Scientist: What is the target here?

Colleague: A bacterial pyruvate kinase, the enzyme that catalyses the last step of glycolysis; the sequence may cover only one domain of it. The structures and binding effects we discuss are all computed predictions, not experimental findings.

Scientist: Here are the two chains, each numbered sequentially from its first residue.
Target: MPSIQKQIIHHAISKCKIVITATQMLDSMIHNPRPTRAEASDVANAIFDGSDALMLSGETAIGTYPIQVVQTMERIILDAESHRTEWGLQRPMNSFGTKEDAIATTQAARELAEDRKASAIAVFTRSGRTARYMSNARPAVPILAFTPEEVTYRQMAFLWGVEPQWIPMAHSVEEMIQHVERVLVTSGRIPRGEQVVLVASLPIGAMGPANFTLLHTIN
Starting binder, an 87-residue minibinder: SLPIRGVLPLRADSYDQLDYNVSLAAMAARAVRGEGDGKLLVVFRRGEHVARVPVEVRASMTDDDLRVAARAAVERGYDLLDEQERQ

Co-folded model of the target and the binder:
Amino acid sequence: MPSIQKQIIHHAISKCKIVITATQMLDSMIHNPRPTRAEASDVANAIFDGSDALMLSGETAIGTYPIQVVQTMERIILDAESHRTEWGLQRPMNSFGTKEDAIATTQAARELAEDRKASAIAVFTRSGRTARYMSNARPAVPILAFTPEEVTYRQMAFLWGVEPQWIPMAHSVEEMIQHVERVLVTSGRIPRGEQVVLVASLPIGAMGPANFTLLHTIN
Amino acid sequence: SLPIRGVLPLRADSYDQLDYNVSLAAMAARAVRGEGDGKLLVVFRRGEHVARVPVEVRASMTDDDLRVAARAAVERGYDLLDEQERQ
Repeated sequence: MPSIQKQIIHHAISKCKIVITATQMLDSMIHNPRPTRAEASDVANAIFDGSDALMLSGETAIGTYPIQVVQTMERIILDAESHRTEWGLQRPMNSFGTKEDAIATTQAARELAEDRKASAIAVFTRSGRTARYMSNARPAVPILAFTPEEVTYRQMAFLWGVEPQWIPMAHSVEEMIQHVERVLVTSGRIPRGEQVVLVASLPIGAMGPANFTLLHTIN
Repeated sequence: SLPIRGVLPLRADSYDQLDYNVSLAAMAARAVRGEGDGKLLVVFRRGEHVARVPVEVRASMTDDDLRVAARAAVERGYDLLDEQERQ
């Protein structure tokens, strides 16, 4: 008979369809009913950083508090997403995107930019992860990576083909476009009337990997 | 035929996601409408199954028109995935 924790892990995976990585994120819960502050922060940061998946490992199956581990991860994930939809709908746990979603989205952006001869690909990203996937796709046009996060702005300078830009936070597609256009037009980087391919996560400001591309004409 | 102006991959693992997926598709369709006439390509995934549903978007469509179109596209995507699973 499988251990109770393995049964709980299988149930949690079946229910939320999120693959959660590594016992080390919540190792202290092997022997304690609550995670450390650092462990809770590590799970939240993985979600904020656009991690493709979090995976529960077999080592959480041997702890004293297996139900609390699953409940703790669920609460951290739900809390991280709770304040960001423009329509007030809460994202189901099984709707968090994966690495494959981000790769497909950035490959679609490259193909669209090439087909439509766009002047650039414009990535909106909080964690820089979308910019990394976009860089890995090696598009033939510049990657202009926009972030509201100063740390991410500085980190993106090391990515192949990426020109980082700092913008204010956006909570809708329209607001994101306004911020992106202000930077590009004011600097003269992309003239009015030229097209860029935008890459972002919908809803804007939400956690998770990129899931949307848009061919946009600079106004 | 209208050009593809946007792509939206969506996970469609269960019907519990359907209303949320409609909201995402409506957001994406509204963004495409802002660029003029075009198509939104919605790409539904369920495990290894994939269904692609193009959505025609016209600059003249109201937000209600876009929501109706988004729901129809999501329901179509689910129907295609359900059929693939039966085969």
Where does the binder sit?

Colleague: On a mixed patch of the target. One part is a strand running through N211, F212, T213, L214, L215 and H216, which offers both exposed backbone and greasy side chains. Beside it lies a loop region with E86, W87, Q90, R91, P92 and N94, and L202 and P203 add another hydrophobic spot. The binder brings its first strand, around V7 to R11, alongside the target strand. Its first helix, from Q17 to E35, covers the rest, and R67 on its second helix touches W87.

Scientist: Start with P9A/R30A. P9 is on the binder's first strand against target N211, and R30 is on helix 1, in salt bridges with target E86 and E174. Is this pair harmful or helpful to the complex?

Colleague: Helpful; predicted binding improves, and the mutant becomes the incumbent. A9 still touches N211 and now also forms a backbone-to-backbone hydrogen bond with it. That probably reflects the loss of proline, whose ring limits backbone hydrogen bonding. A30 has no steady target contact, so both salt bridges are gone, yet the pair still comes out ahead. The two changes aren't separated, so neither can claim the gain.

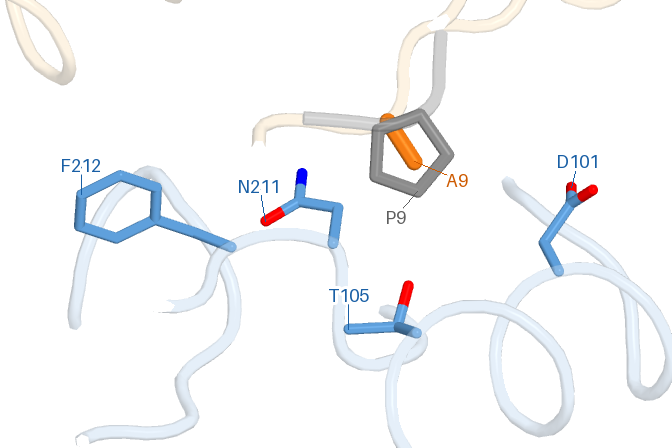
P9A beside target residues D101, T105, N211 and F212, with the old side chain in gray, the new one in orange and the target in blue. Each close-up shows one of several predicted models, with close polar atoms joined by dashes; the description keeps to bonds found in a majority of the models.

Scientist: Now A9N/R11P on that incumbent. A9 has the backbone pairing with N211, and R11, further along the strand, makes a salt bridge with target D101. Give me a call: keep, cut, or indifferent?

Colleague: Keep; binding is predicted to improve again, so N9 and P11 join A30 in the incumbent. N9 holds the backbone pairing with N211 and adds a hydrogen bond to T105. That fits a polar side chain replacing a small nonpolar one. P11 gives up the salt bridge and only grazes S95. The asparagine looks like the likelier contributor, but the pair was not split.

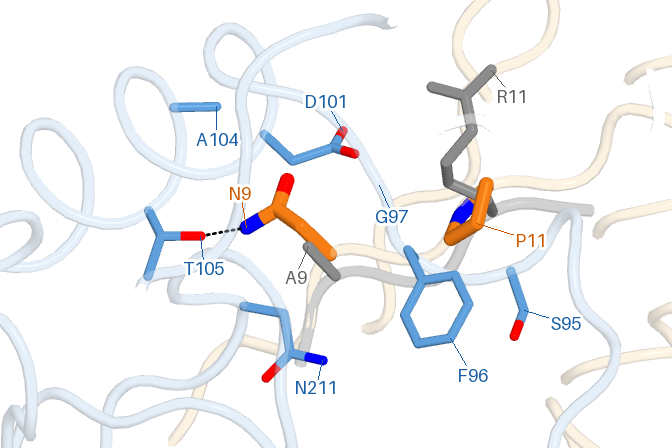
A9N and R11P, with target residues S95, F96, G97, D101, A104, T105 and N211.

Scientist: Next, L8Y/M27W. L8 is on the strand, against N211 and F212. M27 is on helix 1, touching E86, W87 and P203. Assess whether the pair damages binding to the target.

Colleague: It does; binding is predicted to suffer badly, and the incumbent stays. Y8 still reaches N211 and F212, so its contact list doesn't explain the drop. W27 keeps P203 but loses E86 and W87, and nearby A31 loses V173. Both new side chains are bulkier, which may be hard to fit here, but the blame can't be divided.

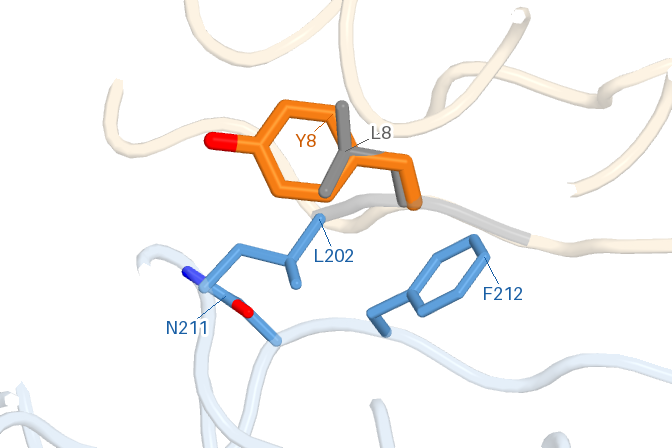
L8Y, with target residues L202, N211 and F212.

Scientist: S14N/A31R, then. S14 is in the loop before helix 1, just brushing N94. A31 is on the helix, against V173, F212 and L214. Harmful or helpful?

Colleague: Harmful, by prediction; the incumbent is unchanged. N14 brushes N94 much as serine does. R31 gains a salt bridge with E86 and keeps V173 and F212, but loses L214, and Q17 no longer packs against N94. A large charged side chain probably suits this mostly hydrophobic spot less well than a small alanine, even with a salt bridge in return.

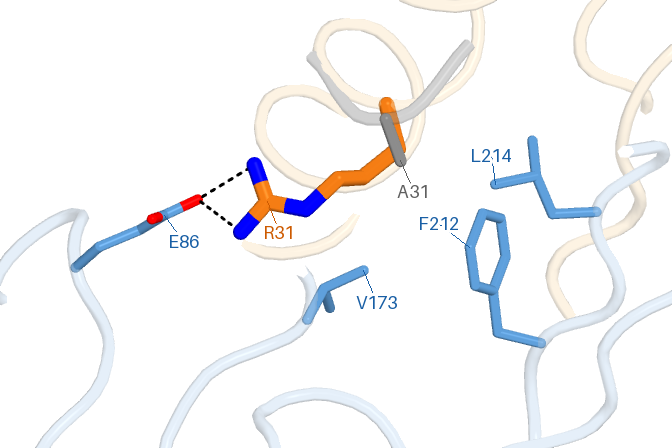
A31R, with target residues E86, V173, F212 and L214.

Scientist: What about Y20L/R67L? Y20 is on helix 1, against Q90, R91, P92 and S95, and R67 on helix 2 rests on W87. Keep, cut, or indifferent?

Colleague: Cut; binding is predicted to worsen sharply. The mutant's placement on the target is too uncertain to read any new contacts, so the explanation has to stay loose. Leucine lacks tyrosine's aromatic ring and polar group, which may matter against that mixed loop. The R67 change could be contributing too.

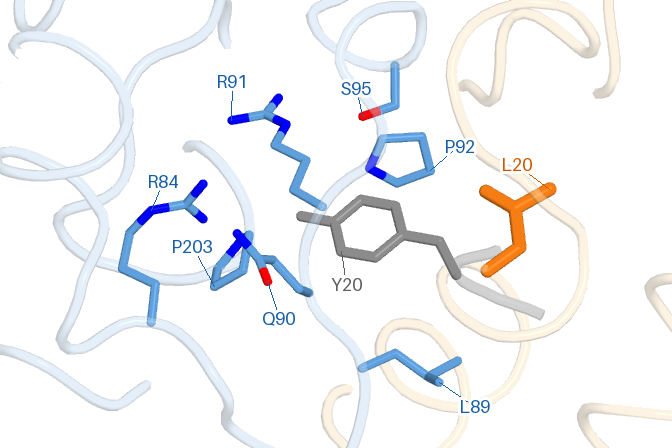
Y20L laid onto the earlier design's pose, with target residues R84, L89, Q90, R91, P92, S95 and P203.

Scientist: V7Y/D13N. V7 pairs with T213 through its backbone, and D13 sits in a loop near target K17. Does this pair damage binding?

Colleague: It doesn't; predicted binding is about level, and the incumbent stays. Y7 keeps the backbone hydrogen bonds to T213, which don't depend on side-chain identity, and adds contact with A108 and L112. N13 brushes N94 instead of K17, while S23 picks up L89. The extra contacts bring no visible gain.

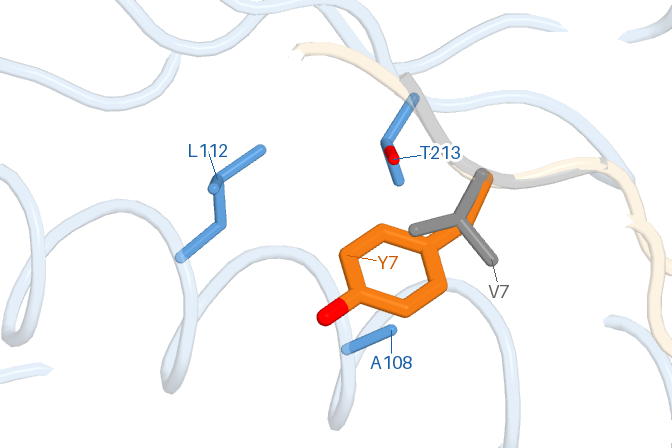
V7Y, with target residues A108, L112 and T213.

Scientist: R5K/Q17Y. R5 pairs with L215 through its backbone and has its positive charge close to target R116. Q17, at the start of helix 1, hydrogen-bonds to the backbone of N94 and packs against that residue. Harmful or helpful?

Colleague: Neither; the prediction is roughly neutral, so the incumbent holds. K5 keeps the backbone pairing with L215 and is no longer listed as crowding R116. Y17 loses the hydrogen bond but spreads over P92, N94 and S95, while Y20 trades S95 for L89. The larger aromatic contact may make up for the lost polar one.

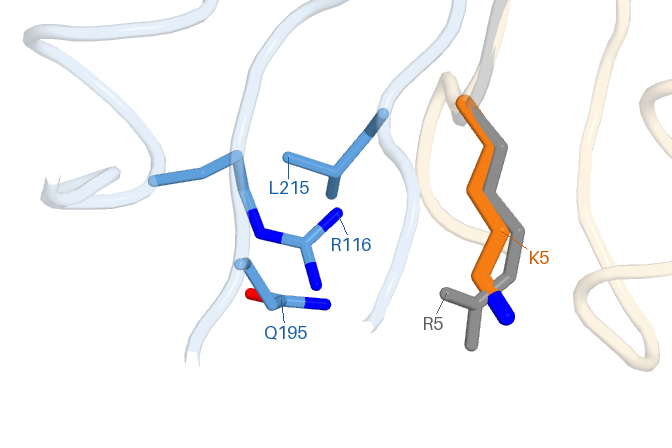
R5K, with target residues R116, Q195 and L215.

Scientist: L24M/E35H. L24 sits mid-helix on L202 and P203. E35, near the helix end, packs on L214 and H216 and hydrogen-bonds to H216 and to the backbone of T217. Your call?

Colleague: Cut; binding is predicted to worsen. M24 holds L202 and P203 and adds L89, which Y20, S23 and M27 also now touch. H35 keeps its contacts with L214 and H216 but loses the hydrogen bond to T217. That loss is the clearest deficit on the list, though the methionine may share the blame.

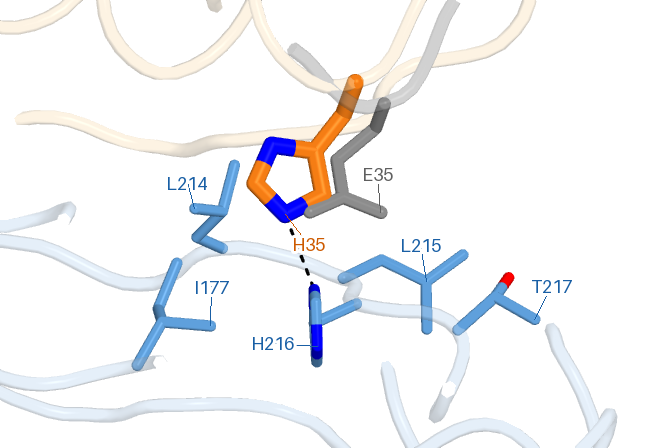
E35H, with target residues I177, L214, L215, H216 and T217.

Scientist: L24Y/V32A. The same L24, plus V32, a helix residue that just reaches L214. Assess whether this pair damages binding.

Colleague: It does; a large predicted loss, and the incumbent stays. The whole binder shifts on the target. Y24 has no steady contact there, so L202 and P203 are given up, and A32 loses its slight touch on L214. Q17 also drops its hydrogen bond to N94. Tyrosine is bulkier and more polar than leucine, which may not suit this pocket, but the changes aren't separated.

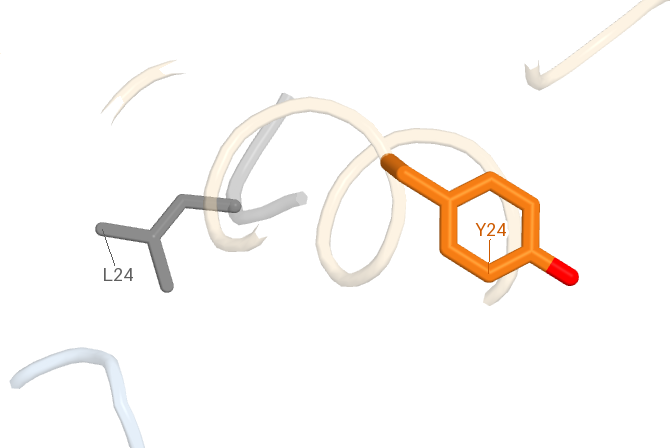
L24Y, with the old binder laid onto the new pose and no target residue close enough to be drawn.

Scientist: L24E/L40F. L24 again, with L40 on strand 2, which lightly touches F212. Harmful or helpful?

Colleague: Harmful, by prediction. E24 looks busy: a salt bridge with R91, a hydrogen bond to N211 and contact with L202. It loses P203, though, and F40 no longer touches the target steadily. A charged side chain is probably a poor trade for a greasy one here, and the new polar contacts don't rescue the pair.

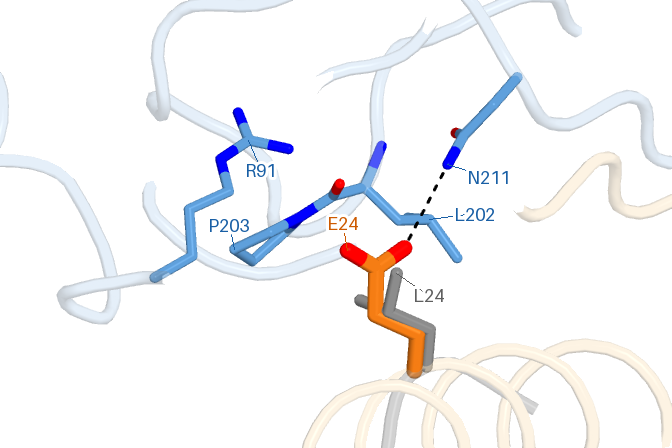
L24E, with target residues R91, L202, P203 and N211.

Scientist: Y20A/A31P. Both are helix 1 positions we have met before. Keep, cut, or indifferent?

Colleague: Cut; binding is predicted to worsen. A20 has no steady contact, so the tyrosine's whole set of Q90, R91, P92 and S95 goes, as do both of Q17's contacts with N94. P31 keeps V173 and F212 but loses L214. The simplest reading is that alanine is too small to replace the tyrosine, though proline is also a risky residue within a helix.

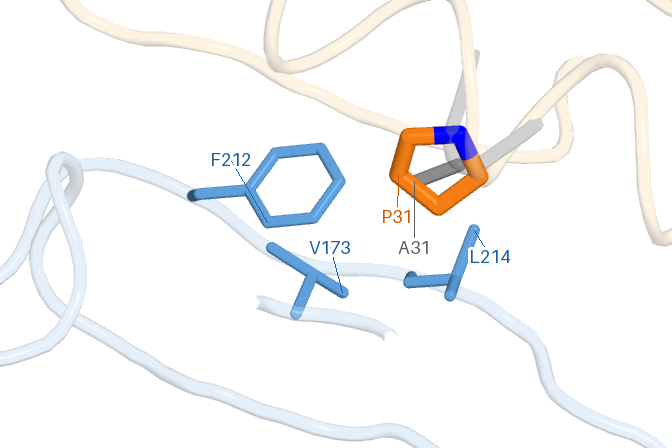
A31P, with target residues V173, F212 and L214.

Scientist: L8R/S23K. L8 lies against N211 and F212, and S23 on the helix just touches W87 and L89. Does the pair damage binding?

Colleague: It does, heavily, by prediction, and the incumbent stays. There is no trustworthy placement for this mutant, so there are no new contacts to interpret. It adds two positive charges, one of them in place of a hydrophobic side chain facing F212, which is a plausible source of trouble.

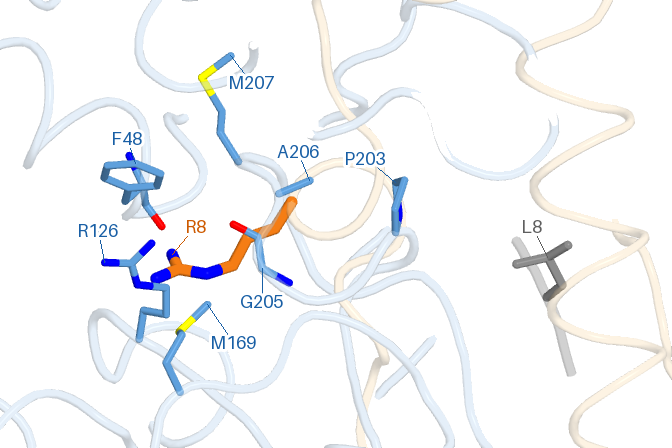
L8R laid onto the earlier design's pose, with target residues F48, R126, M169, P203, G205, A206 and M207.

Scientist: L8H/L24I, touching both leucines at once. Harmful or helpful?

Colleague: Harmful, and strongly so in the prediction. The binder lands in a different place: H8 sits against T60, and I24 against M55 and F158. None of the original contacts of these two positions survive. Histidine is more polar than leucine, which may weaken the hold on F212, but isoleucine's share is unknown.

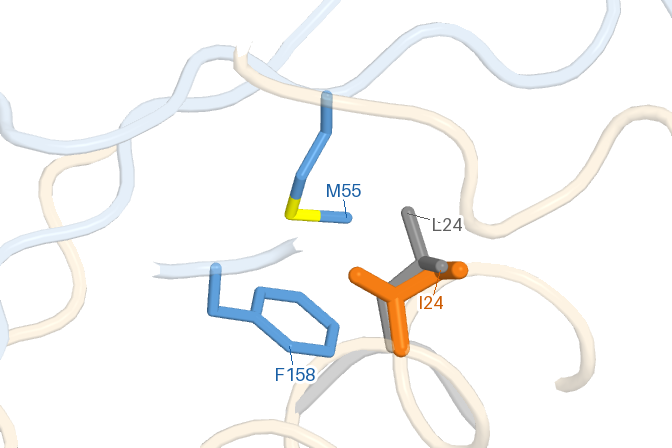
L24I, with the old binder laid onto the new pose and target residues M55 and F158.

Scientist: D13R/E35T. D13 is the loop residue near K17, and E35 has the hydrogen bonds to H216 and T217. Your call?

Colleague: Cut; binding is predicted to worsen. R13 gains hydrogen bonds to the backbone of N94 and F96. T35 keeps only L214, losing H216 and T217. Threonine is shorter and uncharged, so it probably can't stand in for glutamate, and the new loop contacts don't make up the difference.

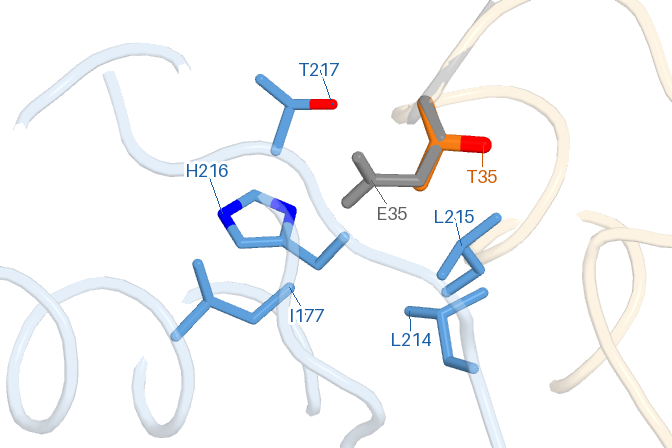
E35T, with target residues I177, L214, L215, H216 and T217.

Scientist: I4V/V32I. I4 hydrogen-bonds to R116 through its backbone, and V32 just reaches L214. Does this pair damage binding?

Colleague: It doesn't; predicted binding is stable, and the incumbent stays. V4 keeps the backbone hydrogen bond, I32 packs more firmly on L214, and S23 gains L89. These are swaps between similar hydrophobic side chains, so a small effect is unsurprising.

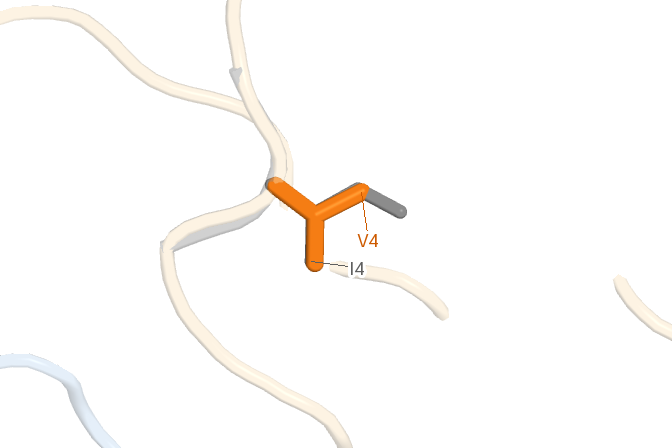
I4V, with no target residue close enough to be drawn.

Scientist: So which design stands at the end?

Colleague: The A9N/R11P mutant, which also carries A30 from the round before. Against the starting binder it has P9N, R11P and R30A, and it is predicted to bind far better.
Final binder: SLPIRGVLNLPADSYDQLDYNVSLAAMAAAAVRGEGDGKLLVVFRRGEHVARVPVEVRASMTDDDLRVAARAAVERGYDLLDEQERQ

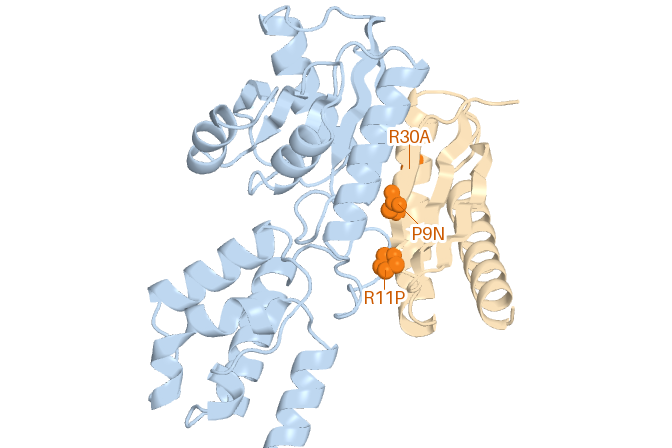
The whole final complex, with the target in pale blue, the binder in pale orange and the side chains that differ from the start as orange spheres.

Scientist: What does this target want from a binder, then?

Colleague: The predictions favor a strand that pairs with the target's N211 to L215 stretch, and a helix with a greasy face. At position 8, keep leucine against F212: tyrosine, arginine and histidine all appear in mutants with large predicted losses. At 24, keep leucine on L202 and P203, since methionine, tyrosine, glutamate and isoleucine all come with losses. Position 20 wants tyrosine on the Q90 to S95 loop; leucine and alanine both fare worse. Position 31 wants a small alanine, not arginine or proline. Position 35 wants glutamate, to reach H216 and the T217 backbone.

Scientist: How firm is that?

Colleague: Each of those changes came with a partner, so repeated losses at a position are suggestive, not proof. At position 9, moving from proline to alanine to asparagine tracks with the gains, but again never alone.

Scientist: And where is there freedom?

Colleague: Positions 4, 5, 7 and 17 seem tolerant, as does 32 for isoleucine, though a flat pair can hide opposing effects. Avoid putting charge or extra bulk into the greasy contacts, and don't judge a change by its new salt bridges alone. R31 and E24 each gain one in a losing mutant, while the design that wins has given up those of R30 and R11.